The target is the potassium binding protein Kbp from Enterobacteriaceae: MGNIAGISSVDDQVKTTTPAAESQFYTVKSGDTLSAISKQVYGNANLYNKIFEANKPMLKSPEKIYPGQVLRIPEE

The starting antibody Fv, numbered sequentially along its heavy (HC) and light (LC) chains: VH: QVQLQESGAGLVKPSETLSLTCGVAGGGGGVVVDSWIRQPPGKGLEWIGEIDDDGDTFYNPSLKSRVTISVDTSKSQFSLKLSSVTAADTAVYYCARVEERKYHLVGFTYWGQGTLVTVSS VL: DIQMTQSPSILSASVGDRVTITCRASQSISKALAWYQQKPGKAPTLVIYDASILQSGVPSRFSGTESGTEFTLTISSLQPDDFATYYCQQYYDLPFTFGQGTKLEIK

Structure prediction before any mutation:
Amino acid sequence: MGNIAGISSVDDQVKTTTPAAESQFYTVKSGDTLSAISKQVYGNANLYNKIFEANKPMLKSPEKIYPGQVLRIPEE
Amino acid sequence: QVQLQESGAGLVKPSETLSLTCGVAGGGGGVVVDSWIRQPPGKGLEWIGEIDDDGDTFYNPSLKSRVTISVDTSKSQFSLKLSSVTAADTAVYYCARVEERKYHLVGFTYWGQGTLVTVSS
Amino acid sequence: DIQMTQSPSILSASVGDRVTITCRASQSISKALAWYQQKPGKAPTLVIYDASILQSGVPSRFSGTESGTEFTLTISSLQPDDFATYYCQQYYDLPFTFGQGTKLEIK
């Protein structure tokens, strides 16, 4: 499954369309770690492997993220 | 370099609240997540819940309605309250810390020595 | 909840043996798997994290591997100090869960 342009985040919004899982996206900033991103997007730093798995093969390992990368944030 | 130690009453009556405190010495820097884990005598380990350095908590659904975990950063302590206890809550209670390794969290690196709490009339 | 199933429950072996303990996850957990050693009356101690990475201070005779949802802890040459109960634990998703344990008894 490749990256899909146009998938919108489902953060704190309610949509009226037919229910389907929507992805949130996060652009990596300088100094970020996947654990810190996980804390920001899920409220829990321990869920970073969900982000890692959703972004293979672009991500080679959890520690190899770089500013400017756009990460797909799967639902919990 | 990080040391954790549980304290609190070792005997609790049924229907009362189990209350424990974990003192934390050492550490600092990076993301920190602290947990309570229990082990009934002769049995396996059960994760109770966690609290992070922002005070956000997450609980095992099996215990969620009875658990409160809180942090007092000024005293370097976090605590467990488990309400409405029964004999099934008799266990050794551990506090533990998740350590960040190279930008991601891993398993429980630091454990307290554990304290037995017995629920008995 | 992600169930972690360990086997065997009890393992008897001699000093010098190669032993393996297996843990199976009920779903994919990536590499978010830890192994702990627990001696009687003591807290667990971390042996392996991220399925295969040896915790600092753990002897090199310990190793971990994974294939799909099956995870293996191996002790290549069993020593008397390795008598303990071993637990796997997933940290992929909440609630975090442990295997039921494997008691390693030295003959």

All structures and outcomes here are computed predictions, with no experimental testing behind them.

LC F96Y is predicted to be deleterious. In the starting design, Phe96 of CDR-L3 rests against Kbp Asn46. With tyrosine there, the complex cannot be modelled reliably, so there are no new contacts to explain why an extra hydroxyl hurts. The start remains the working design.

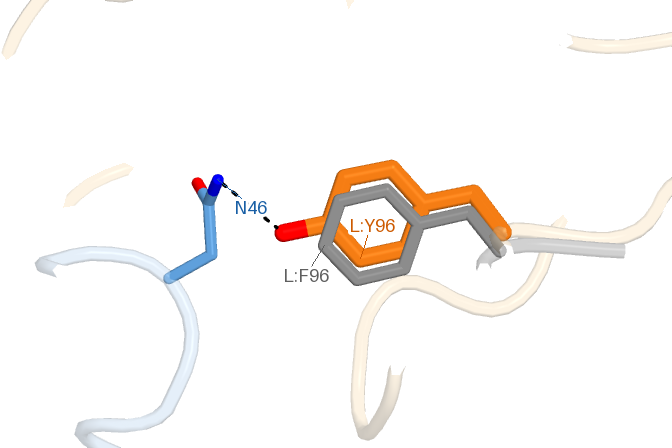
LC F96Y beside Kbp Asn46, with the old side chain in gray, the new one in orange and the target in blue. The close-ups each come from a single predicted structure, whose polar contacts are dashed; the text follows the consensus of the predictions, so the two can differ.

The LC S30Y variant is also expected to be a weaker binder and is dropped. Ser30 in CDR-L1 lies against Asn49 and Glu53 on a Kbp helix and hydrogen-bonds to the glutamate. A large ring may not fit where the small serine does, though that is a guess, since this variant has no dependable bound structure either.

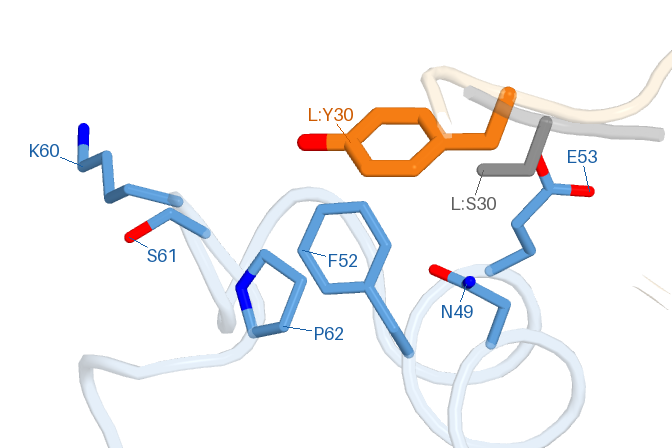
LC S30Y with nearby Kbp residues, including Asn49, Phe52 and Glu53.

HC Y103R, in CDR-H3, is predicted to be beneficial. Tyr103 contacts the Kbp loop residues Thr33 and Glu63. Arginine keeps those contacts and adds a hydrogen bond to the backbone of Kbp Asp32. A flexible, positively charged side chain plausibly suits this acidic patch better than a stiff ring. The edit enters the working design.

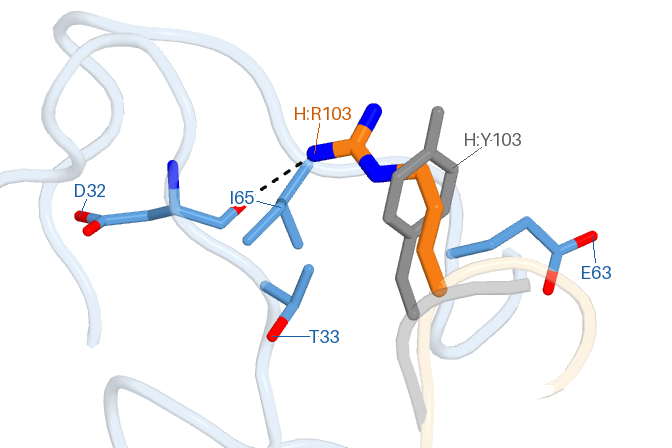
HC Y103R among Kbp Asp32, Thr33, Glu63 and Ile65.

Adding LC A32S is expected to give a stronger binder. Ala32 in CDR-L1 only grazes Kbp Asn49, whereas serine hydrogen-bonds to it, probably a useful gain for so little added bulk. Other contacts shift too. LC Tyr92 now meets Kbp Glu53, and LC Leu94 meets Kbp Asn46 and Leu47, while LC Ser30 lets go of Kbp Glu53 and HC Phe58 eases off Kbp Asn44. The edit is carried forward.

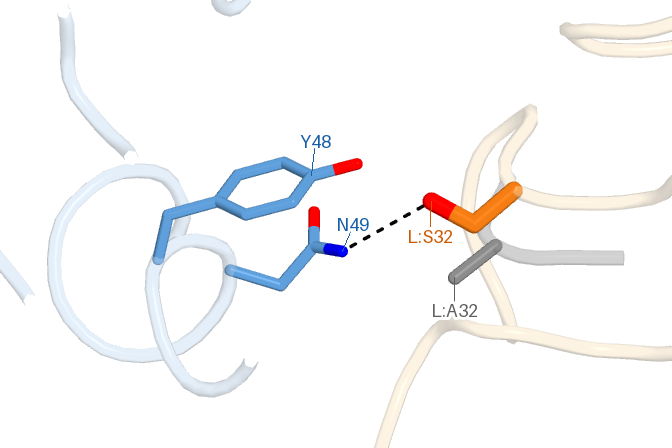
LC A32S next to Kbp Tyr48 and Asn49.

HC V98Q is predicted to be strongly beneficial. Val98 in CDR-H3 hardly reaches Kbp Asn46, but the longer glutamine forms a hydrogen bond with it. Giving that amide a polar partner seems to far outweigh what is lost: HC Asp54's packing and HC Asp56's salt bridge with Kbp Lys39, and LC Leu94's contact with Kbp Leu47. The working design now carries HC V98Q/Y103R and LC A32S.

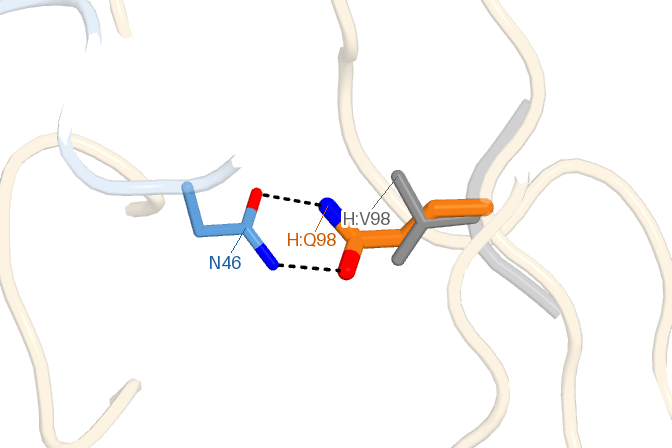
HC V98Q beside Kbp Asn46.

HC R103G is predicted to be neutral. In the working design, Arg103 lies along Kbp Thr33 and Glu63 and hydrogen-bonds to the target backbone at Asp32 and Glu63. Glycine merely brushes Kbp Thr33, Leu34 and Ser35. The earlier gain may therefore owe more to removing tyrosine than to arginine's own bonds. Arginine stays.

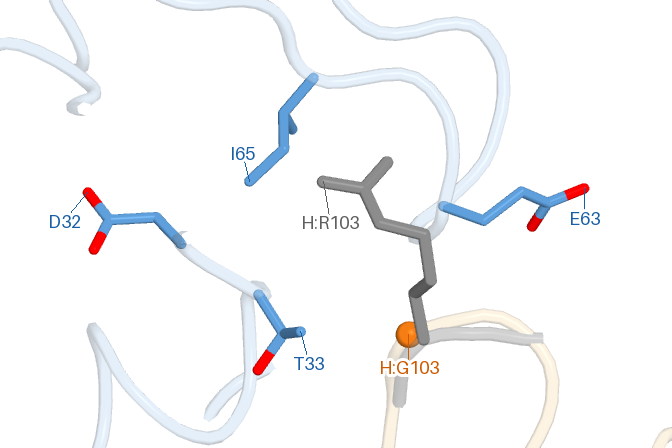
HC R103G with Kbp Asp32, Thr33, Glu63 and Ile65.

Tried on the current working design, LC F96Y is again expected to weaken binding. Tyrosine keeps phenylalanine's packing against Kbp Asn46 and adds a hydrogen bond to it, and the lost HC Asp54 and Asp56 contacts with Kbp Lys39 return. However, LC Leu94 loses touch with Kbp Asn46. Accommodating the hydroxyl may disturb the local fit, although the contacts do not settle this. Phenylalanine is kept.

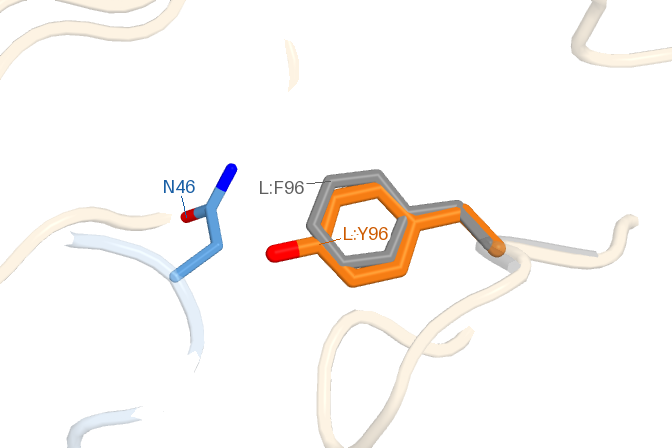
LC F96Y and Kbp Asn46.

The prediction for HC D54T, in CDR-H2, is neutral. Aspartate's salt bridge to Kbp Lys39 gives way to a hydrogen bond and packing from threonine, and HC Val31 picks up a contact with Kbp Ser35. The exchange looks roughly even, and the working design is unchanged.

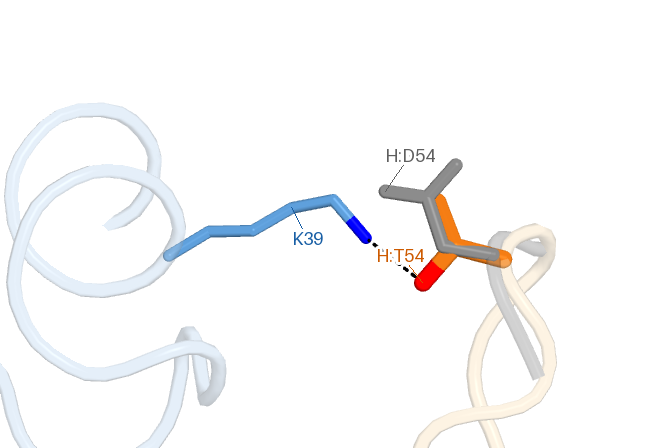
HC D54T next to Kbp Lys39.

HC R103V is predicted to be deleterious and is set aside. Valine still contacts Kbp Thr33 and Glu63, but arginine's hydrogen bonds are replaced by main-chain bonds to Kbp Leu34 and Ser35. HC Asp54 and Asp56 also regain their contacts with Kbp Lys39. Since glycine is tolerated, losing arginine is unlikely to be the whole explanation. A β-branched, nonpolar side chain may sit poorly against this polar patch.

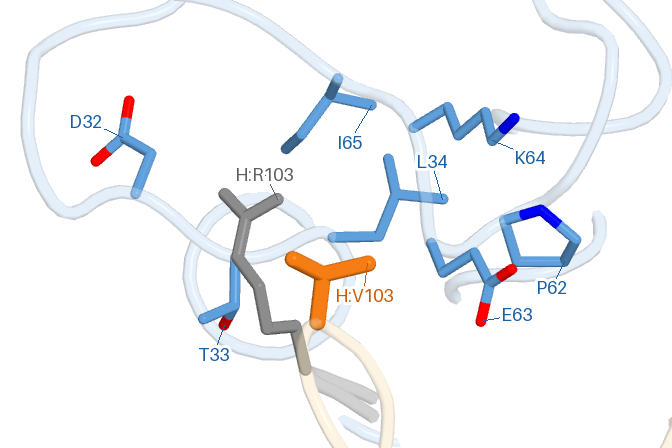
HC R103V with surrounding Kbp residues, including Asp32, Thr33, Leu34 and Glu63.

The HC K102R variant is expected to bind about as well as the working design. Lys102 in CDR-H3 has only glancing contact with Kbp Glu63, while arginine forms a salt bridge with it. Such charge pairs often gain little over their interactions with water, which could be the case here. The edit is not adopted.

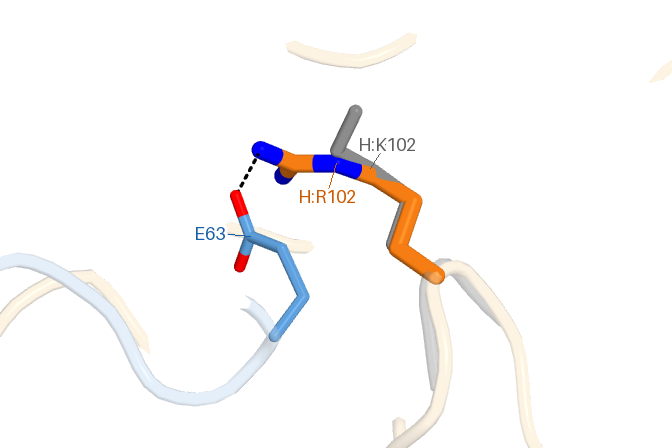
HC K102R beside Kbp Glu63.

LC D93E is likewise predicted to be neutral. Asp93 in CDR-L3 forms a salt bridge with Kbp Lys50, and the longer glutamate finds no lasting contact with the target. That bridge apparently contributes little, or perhaps a nearby negative charge is enough. The working design keeps aspartate.

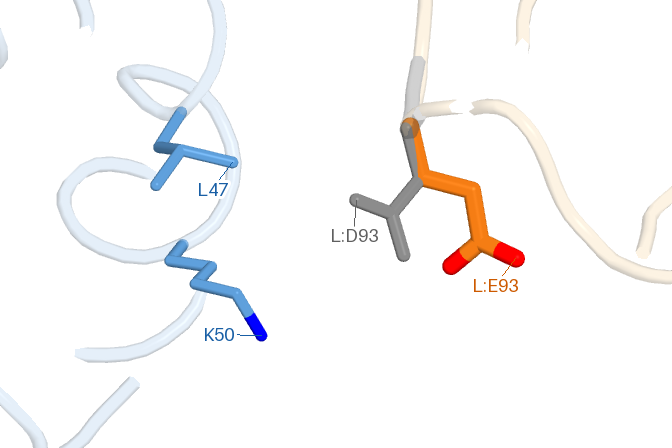
LC D93E near Kbp Leu47 and Lys50.

With HC D54E, predicted binding is essentially unchanged. Glutamate leans against Kbp Lys39 without making aspartate's salt bridge. As with threonine, the bridge seems dispensable, possibly because HC Asp52 and Asp53 already pair with that lysine in the working design. The edit is left out.

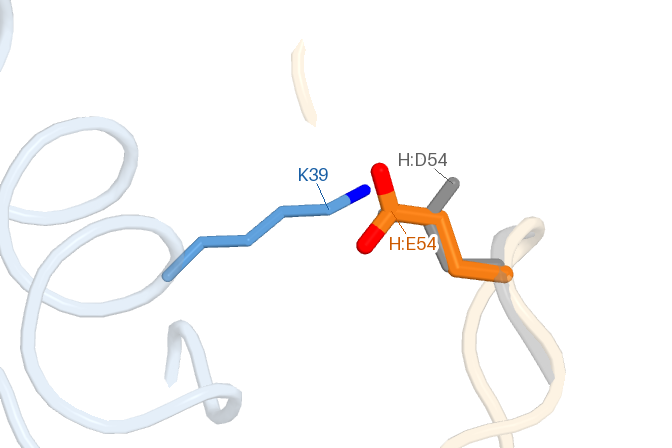
HC D54E and Kbp Lys39.

HC V31I, in CDR-H1, is predicted to be neutral. Valine and isoleucine both sit against Kbp Ala36, so the extra carbon finds no new partner. The HC Asp54 packing and HC Asp56 salt bridge with Kbp Lys39 reappear, without a net benefit. Valine remains.

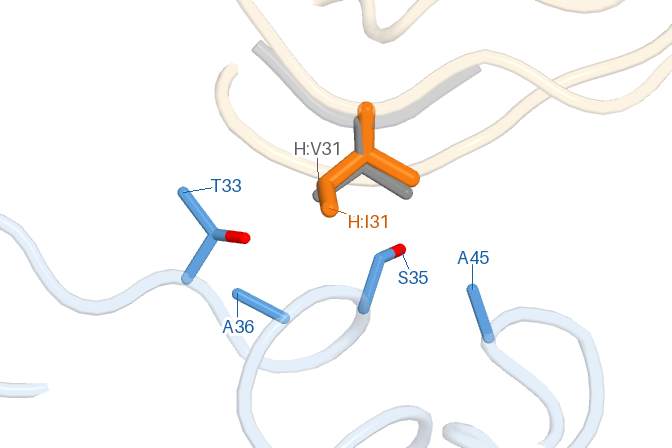
HC V31I among Kbp Thr33, Ser35, Ala36 and Ala45.

The HC F58A variant is expected to be neither a stronger nor a weaker binder. Phe58 in CDR-H2 only skims Kbp Asn44 in the working design, as does alanine, so the ring probably does little for the interface. LC Leu94 also loses its contact with Kbp Asn46, which suggests that this loss alone does not explain the LC F96Y result. Phenylalanine is retained.

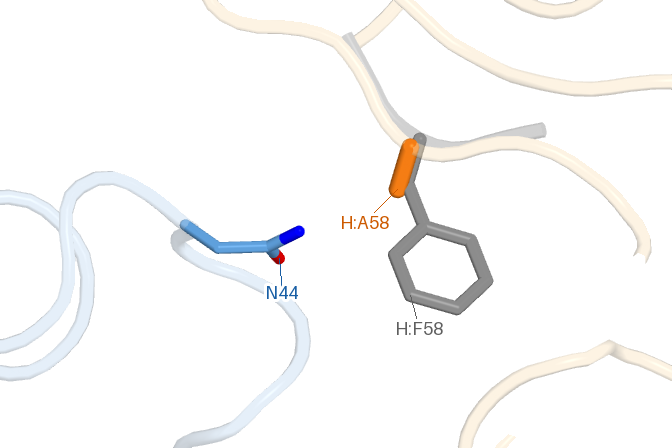
HC F58A next to Kbp Asn44.

HC R103K is predicted to be neutral. Lysine preserves the packing with Kbp Thr33 and Glu63 and trades arginine's hydrogen bonds for a main-chain bond to Kbp Leu34, while HC Asp54 and Asp56 recover their contacts with Kbp Lys39. Either flexible, basic side chain appears to fit, and arginine stays in place.

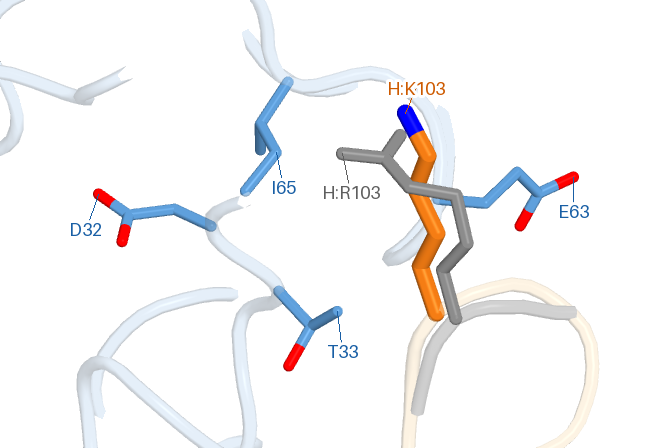
HC R103K with Kbp Asp32, Thr33, Glu63 and Ile65.

The best design overall combines HC V98Q/Y103R with LC A32S, has a confidently modelled interface, and is expected to be a much stronger binder than the start: VH: QVQLQESGAGLVKPSETLSLTCGVAGGGGGVVVDSWIRQPPGKGLEWIGEIDDDGDTFYNPSLKSRVTISVDTSKSQFSLKLSSVTAADTAVYYCARQEERKRHLVGFTYWGQGTLVTVSS VL: DIQMTQSPSILSASVGDRVTITCRASQSISKSLAWYQQKPGKAPTLVIYDASILQSGVPSRFSGTESGTEFTLTISSLQPDDFATYYCQQYYDLPFTFGQGTKLEIK

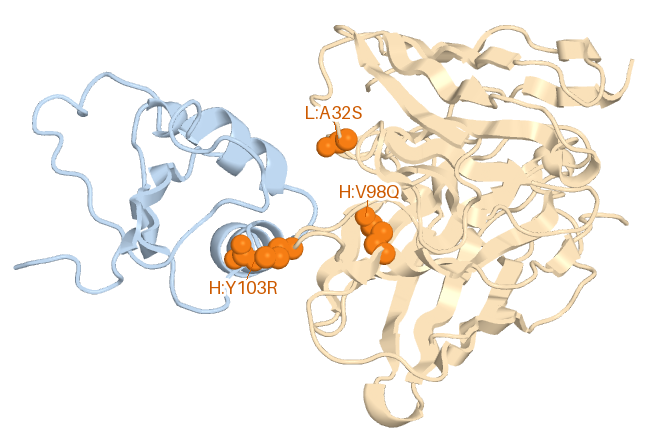
The whole final complex, with Kbp in pale blue, the Fv in pale orange and the side chains changed by HC V98Q/Y103R and LC A32S as orange spheres.

For this face of Kbp, the predictions favor well-placed polar partners for the target's asparagines. Glutamine at HC 98, reaching Kbp Asn46, gives the largest gain, and a small hydroxyl at LC 32 serves Kbp Asn49. At HC 103, arginine, lysine and glycine fare similarly, which points to flexibility or a lack of obstruction more than to any particular bond.

The rest of the modelled interface includes HC His104 and Leu105 against Kbp Ser35, Ala45, Tyr48 and Pro62. HC Glu50 bonds to Kbp Asn44 and Asn46, HC Glu100 bonds to Kbp Thr33, and LC Tyr92 lies across Kbp Asn49 and Glu53. None of these binder residues is varied, so their importance is inferred from structure alone. An acidic stretch at HC 52 to 54 engages Kbp Lys39, though position 54 also accepts threonine or glutamate.

The predictions disfavor tyrosine or valine at HC 103 and tyrosine in place of LC Phe96 or LC Ser30. They show little response to adding a salt bridge at HC 102, losing one at LC 93, or resizing the hydrophobic side chains at HC 31 and 58.